Substitutions in a nanobody against a Paramuricea clavata protein

The target is the paraneoplastic antigen Ma-like C-terminal domain-containing protein of Paramuricea clavata: MATSLPEFASFDAENRENIEIRWQRWFMRFENLLIALDIKDKKRKRALLLYYIGESTLNIFETLPETGTEDDYDEACQALNEHFKPRKNTSFEIFKFRKTNQLVDETLDQYHVRLAQKAKYCEFSNLDTEIKAQIELGTNSNGDIDATVRLCSVGDY

The starting nanobody, numbered sequentially along its chain, is: EVKLVESGGGLVQPGGSLRLSCAASGGTFRYTPMGWYRQTPGKQRDLVADILFDFYTNYGDSVKGRFTISRDNTKNTVYLQMNSLKPEDTAVYYCARKAVGDTSPGEEAYKYWGQGTQVTVSS

The predicted pose of the binder on its target:
Amino acid sequence: MATSLPEFASFDAENRENIEIRWQRWFMRFENLLIALDIKDKKRKRALLLYYIGESTLNIFETLPETGTEDDYDEACQALNEHFKPRKNTSFEIFKFRKTNQLVDETLDQYHVRLAQKAKYCEFSNLDTEIKAQIELGTNSNGDIDATVRLCSVGDY
Amino acid sequence: EVKLVESGGGLVQPGGSLRLSCAASGGTFRYTPMGWYRQTPGKQRDLVADILFDFYTNYGDSVKGRFTISRDNTKNTVYLQMNSLKPEDTAVYYCARKAVGDTSPGEEAYKYWGQGTQVTVSS
């Protein structure tokens, strides 16, 4: 029988919870596998990386810039590591989201779209609930109080 | 949709050569093993060879040194060069591929199979 490569669980990139920590643990286990197999050649390391990461992560990888060529293991790793870093300061993104109020000329549909764009950086557990809550707090129907609070909050921070 | 199409089988004398081809659809095939199995009537399929990308190769013990698996990533095609053929190499040869992300060992991890091509080695 020809010796097959060992079984190794792929990475679930579709689950966004704790993805940076889960990626770091997966990648550490993967590099330990390479050591155990005594694989040092960069072309072989890249091939095994792309074999083991799984379909969801491979689909992401194929969209990333600067992943290198077939000999470039370090570039592939760096591209994946950068992709799975958390967005810069999730608390700050949530703060910016919660300070976002409806603009004077903005329809509710336009406001909803703008909130959704900002919310993608916030990692909310229930995105629809958070957007609906922010619409209730930040619409022009809540008048000058919302505008005043927004200006004061920006000035204090 | 995954599709595998074999060609190149036929009748050949002992000591002869044949080259099998397997055309696969989709670029994701390059990141998971593709391979050749063979089956004689009434017996289980046996691994002949498999290849990951274009350089990680494994061979069944009975074909080492006589058969060579290769891959053309630009054509998404896997080849099996069969030299020094023996009557015991007579079988239906199947192209197979694992699902992306399935790293399980053995035949059962191969989820996609071609229709097969007959190779007959006889005087």

All structures and binding outcomes here come from computation, not experiment.

The first mutant puts histidine in place of Phe53 and aspartate in place of Phe55 in the nanobody's CDR2. Phe53 has no steady partner, while Phe55 rests against target Lys43, Arg44 and Ala47. Modelled in complex, this seems a far weaker binder than the start, which remains the reference, the design to beat. No reliable pose emerges, but a negative charge may be poor compensation for lost aromatic packing, even near basic residues.

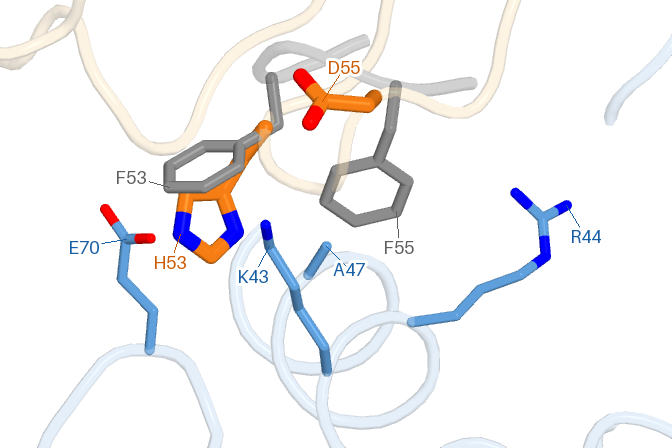
Histidine and aspartate in place of Phe53 and Phe55 (old side chains gray, new orange), with target Lys43, Arg44, Ala47 and Glu70 (blue). The close-ups each come from a single predicted structure, whose polar contacts are dashed; the discussion ignores those that don't recur across predictions.

Next come threonine in place of Pro33, glycine in place of Phe55 and threonine in place of Pro105. Pro33 meets target Tyr51, Phe55 covers the Arg44 helix, and Pro105 grazes Glu7. The prediction is weaker binding, so the reference stays. The pose is uncertain, and no single substitution can be blamed.

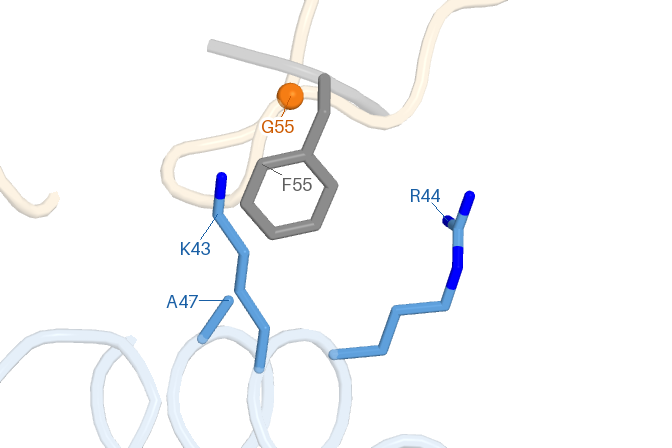
Glycine in place of Phe55, overlaid on the earlier pose, with target Lys43, Arg44 and Ala47.

Phenylalanine in place of Thr28 alters a CDR1 residue with no lasting target contact. The binder bearing it is predicted to stick better, and becomes the reference. The ring reaches target Glu55, Leu58, Asn59 and Glu62, probably burying helical surface that threonine leaves exposed.

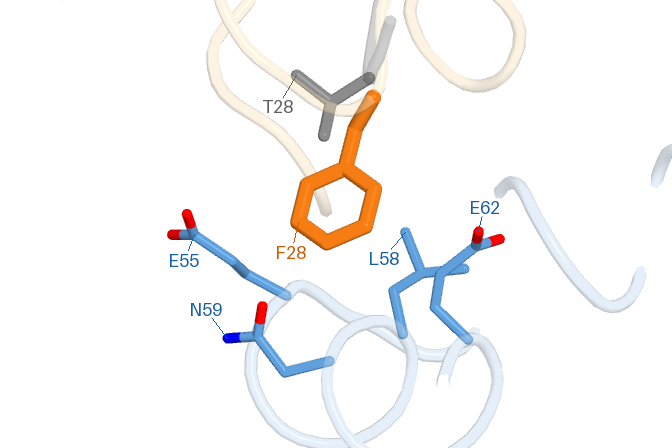
Phenylalanine in place of Thr28, with target Glu55, Leu58, Asn59 and Glu62.

The next mutant has glycine in place of Phe55 and threonine in place of Tyr56. Phe55 lies on target Lys43, Arg44 and Ala47, and Tyr56 on Leu5 and Leu48. As modelled, it appears to bind far more weakly, and is dropped. It cannot be placed with confidence; losing two adjacent rings plausibly removes much of CDR2's packing surface.

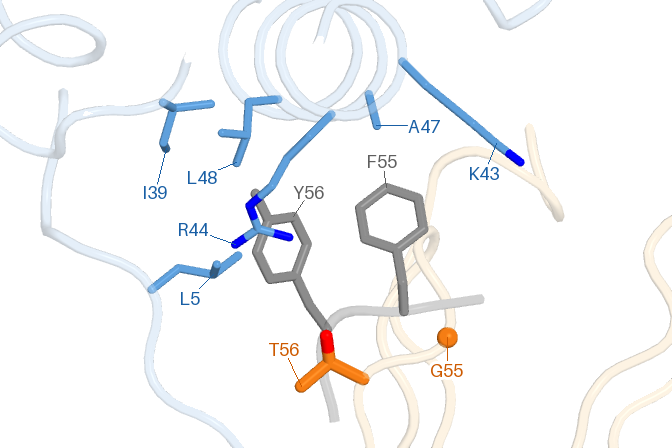
Glycine and threonine in place of Phe55 and Tyr56, with target Leu5, Arg44, Ala47 and Leu48.

Now take phenylalanine in place of Leu52, phenylalanine in place of Thr57 and proline in place of Ala99. Leu52 touches target Tyr51, Thr57 brushes Met1, and Ala99 has no regular partner. Here predicted binding improves, and all three carry forward. Phe52 spans target Leu5, Ala47, Leu48 and Tyr51, while Phe57 and Pro99 make only glancing contact. The pose shifts: binder Arg30 gains a salt bridge to target Glu70, and Phe28 leaves Glu55 and Asn59. Fuller hydrophobic coverage by Phe52 is a likely reason, though its effect is not isolated.

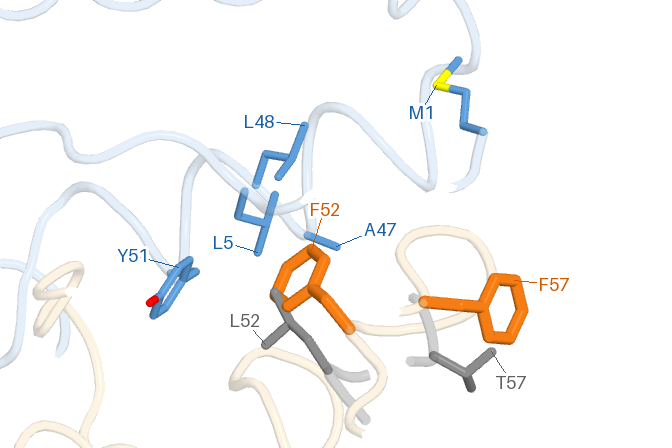
Phenylalanines in place of Leu52 and Thr57, with target Met1, Leu5, Ala47, Leu48 and Tyr51.

Valine in place of Pro33 comes with isoleucine in place of Val100. Both old residues touch target Tyr51, and Val100, in CDR3, also meets Gly54, Glu55 and Leu58. This binder is expected to hold more tightly, and takes over as the reference. Both positions keep their partners, while target Tyr51 gains a hydrogen bond to the binder's Pro99 backbone and loses contact with Thr103. The pair may seat the loops more snugly around that tyrosine.

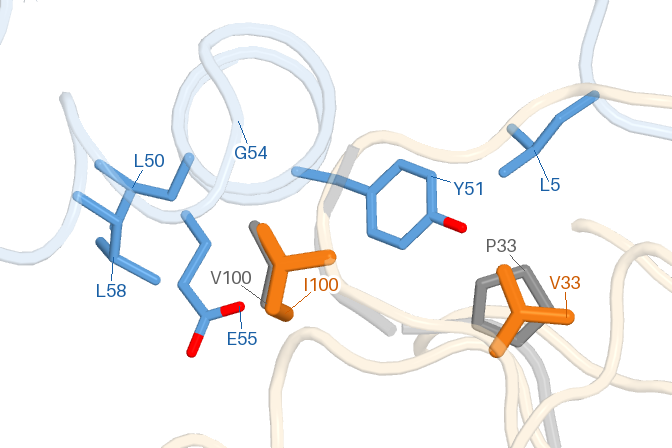
Valine and isoleucine in place of Pro33 and Val100, with target Tyr51, Gly54, Glu55 and Leu58.

Consider glutamine in place of Phe28 with histidine in place of Thr103. Phe28 covers target Leu58 and Glu62; Thr103 touches Pro6, Glu7 and Tyr52 and hydrogen-bonds to the Phe8 backbone. The modelled complex suggests a far weaker binder, so the reference stands. Gln28 keeps Leu58 and hydrogen-bonds to Glu62. His103 keeps the backbone bond but loses Pro6 and Tyr52, and binder Pro99 loses its hydrogen bond. The new polar contact apparently cannot repay these losses.

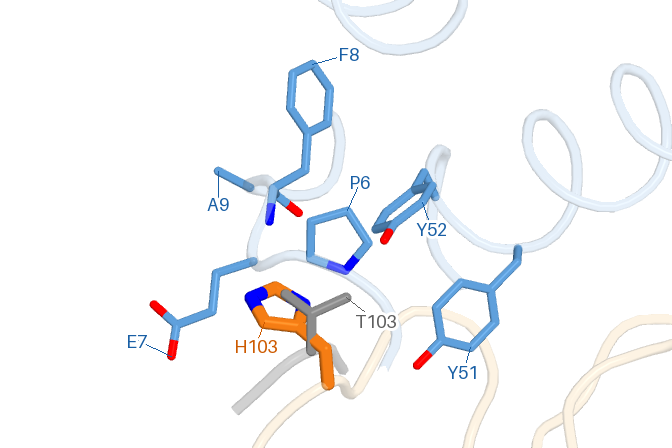
Histidine in place of Thr103, with target Pro6, Glu7, Phe8 and Tyr52.

Another mutant carries isoleucine in place of Phe55 and tyrosine in place of Ile100. Phe55 now contacts target Ile39, Arg44 and Leu48, and Ile100 the helix from Tyr51 to Leu58. The upshot is much worse predicted binding, and neither is kept. Ile55 falls short of Ile39. Tyr100 adds target Leu50 and a backbone hydrogen bond to Glu55, but binder Pro99 and Thr103 lose their hydrogen bonds. The bulky ring may gain its contacts by displacing the rest of CDR3.

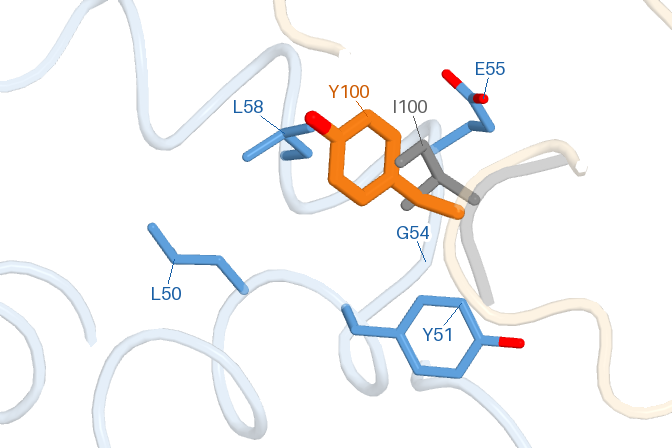
Tyrosine in place of Ile100, with target Leu50, Tyr51, Gly54, Glu55 and Leu58.

Next are asparagine in place of Phe28, leucine in place of Phe52 and lysine in place of Pro105. Phe28 sits on target Leu58 and Glu62, Phe52 bridges Leu5 and the Tyr51 helix, and Pro105 skims Glu7. The binder bearing these is predicted to stick less well than the reference, which stays. Asn28 loses Glu62 and Leu52 loses Ala47 and Leu48, although Lys105 hydrogen-bonds to the target's Leu5 backbone. The smaller side chains at 28 and 52 probably bury too little surface.

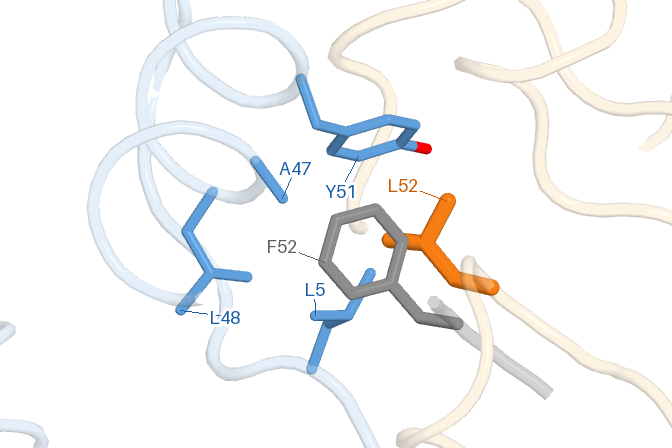
Leucine in place of Phe52, with target Leu5, Ala47, Leu48 and Tyr51.

In CDR1, isoleucine in place of Tyr31 accompanies serine in place of Thr32. Tyr31 leans on target Ala47 and Leu50, while Thr32 scarcely reaches Tyr51. Modelled with the target, the mutant seems a stronger binder, and becomes the reference. Ile31 adds target Leu58, and Ser32 has no stable contact. Binder Arg30 now packs against target Glu70, and the Gly101 backbone hydrogen-bonds to Ser10. A branched aliphatic side chain may fit between the two leucines better than a ring, though serine could contribute indirectly.

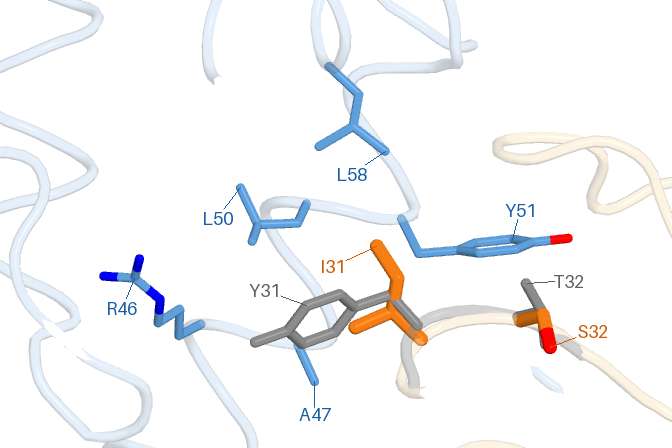
Isoleucine and serine in place of Tyr31 and Thr32, with target Ala47, Leu50, Tyr51 and Leu58.

Tyrosine in place of Phe52 adds a hydroxyl to the ring touching target Leu5, Ala47, Leu48 and Tyr51. The computed result is weaker binding, so phenylalanine stays. Tyr52 retains only Leu5, neighbouring Phe53 changes partners, and binder Asp54 loses its salt bridge to target Arg44. Burying a hydroxyl without a partner is costly, which may push the ring off this hydrophobic patch.

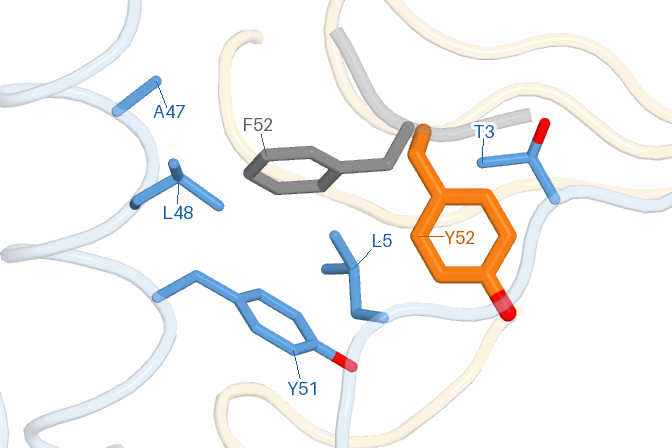
Tyrosine in place of Phe52, with target Leu5, Ala47, Leu48 and Tyr51.

The following mutant has methionine in place of Val33 and valine in place of Gly101. Val33 touches target Tyr51, and the Gly101 backbone hydrogen-bonds to Ser10 and Tyr51. This binder is expected to hold far less well, and is set aside. Met33 moves to target Leu5, Val101 trades its hydrogen bonds for packing against Gly54 and Glu55, and binder Pro99 and Ile100 lose their hold on Tyr51. Added bulk at either site could disrupt the close fit there.

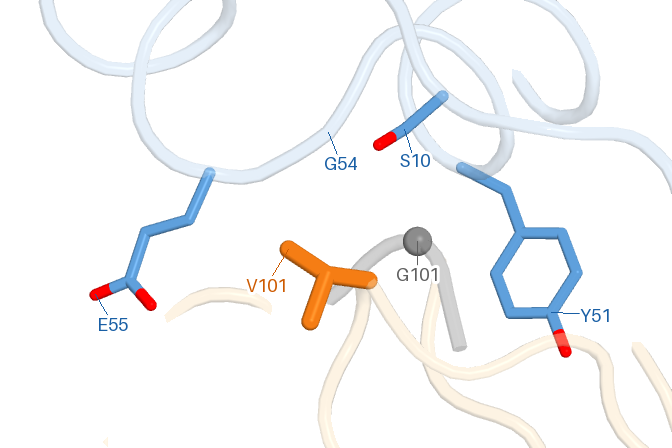
Valine in place of Gly101, with target Ser10, Tyr51, Gly54 and Glu55.

Glycine in place of Phe55 and threonine in place of Tyr56 return, with glutamate in place of Asp102. Phe55 covers target Ile39, Arg44 and Leu48, Tyr56 meets Ser4 and Leu5, and the Asp102 backbone hydrogen-bonds to Tyr51. In the model, binding looks far weaker, and the reference is unchanged. Glu102 preserves that bond, but Gly55 and Thr56 make almost no contact, and Phe53 takes over target Leu48 and Tyr51 from Phe52. The missing rings are the likelier cause.

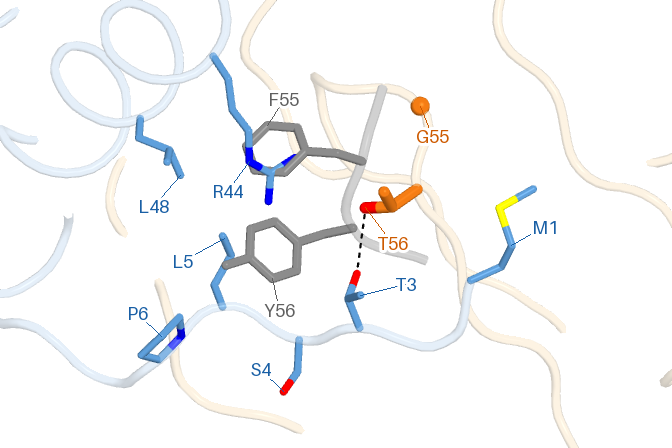
Glycine and threonine in place of Phe55 and Tyr56, with target Ser4, Leu5, Arg44 and Leu48.

Threonine in place of Tyr56 now appears alone, at the contact with target Ser4 and Leu5. Predicted binding falls sharply, so tyrosine stays. There is no trustworthy pose to inspect, but this substitution suffices for a large loss, perhaps because threonine is too short to cover the target's N-terminal segment.

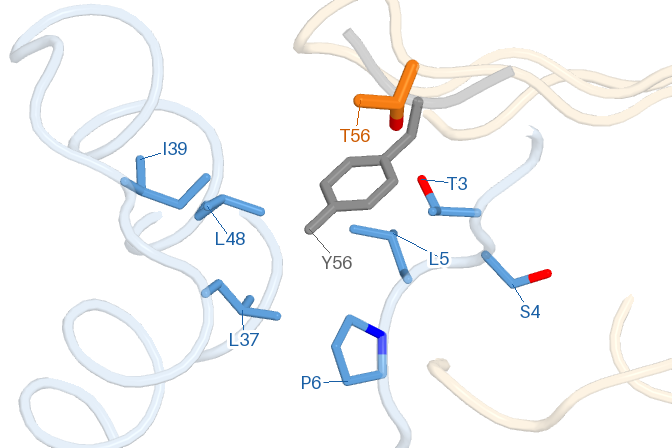
Threonine in place of Tyr56, overlaid on the earlier pose, with target Ser4, Leu5 and Leu48.

Asparagine in place of Phe28 is paired with tyrosine in place of Ile31. Phe28 contacts target Leu58 and Glu62, and Ile31 contacts Ala47, Leu50 and Leu58. The binder bearing both is predicted to stick less well, and is not adopted. Asn28 loses Glu62, Tyr31 loses Leu58, and the Arg30 packing and Gly101 hydrogen bond that arrived with Ile31 disappear. CDR1 probably fits the helices more loosely.

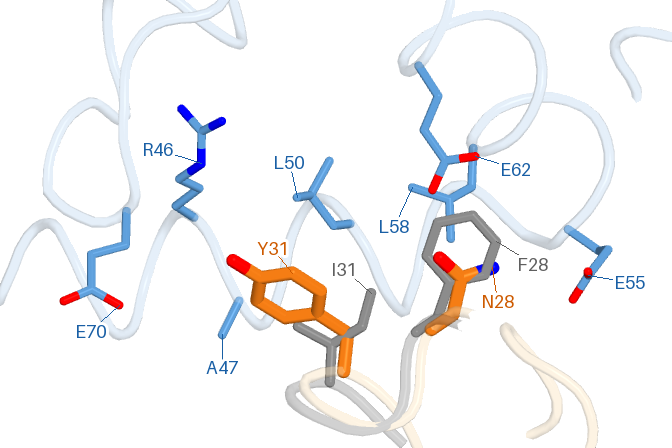
Asparagine and tyrosine in place of Phe28 and Ile31, with target Ala47, Leu50, Leu58 and Glu62.

The best design overall carries Phe28, Ile31, Ser32, Val33, Phe52, Phe57, Pro99 and Ile100. Its interface is confidently modelled, and it is predicted to bind far better than the start: EVKLVESGGGLVQPGGSLRLSCAASGGFFRISVMGWYRQTPGKQRDLVADIFFDFYFNYGDSVKGRFTISRDNTKNTVYLQMNSLKPEDTAVYYCARKPIGDTSPGEEAYKYWGQGTQVTVSS

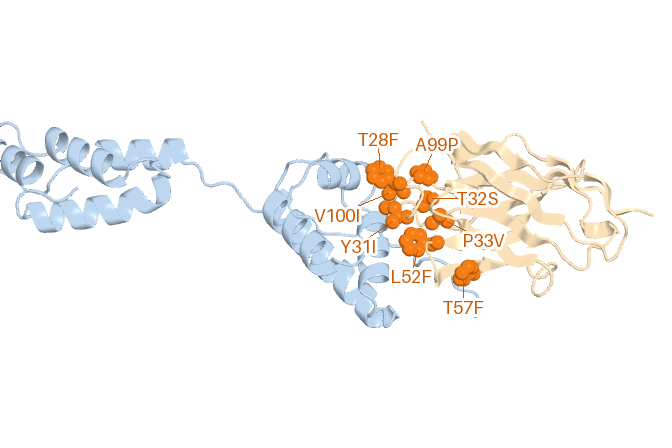
The final complex, with the target pale blue, the binder pale orange and side chains that differ from the start as orange spheres.

The predictions favor well-fitted hydrophobic side chains against this target's helices. In CDR1, that means phenylalanine at 28 over target Leu58 and Glu62 and, less certainly because neither was tested alone, isoleucine at 31 and valine at 33. In CDR2, they favor phenylalanine at 52 beside target Leu48 and Tyr51, aromatic rings at 53 and 55 around Arg44, and tyrosine at 56 against Ser4 and Leu5. Binder Arg30 and Asp54 supply salt bridges to target Glu70 and Arg44, though neither was varied.

In CDR3, they favor a compact run of Pro99, Ile100, Gly101, Asp102 and Thr103, which hydrogen-bonds to target Tyr51, Ser10 and Phe8. They argue against shrinking Tyr56 or adding a hydroxyl at 52 and, from combined substitutions only, against polar amides at 28, losing the ring at 55, or adding bulk at 33, 100, 101 or 103.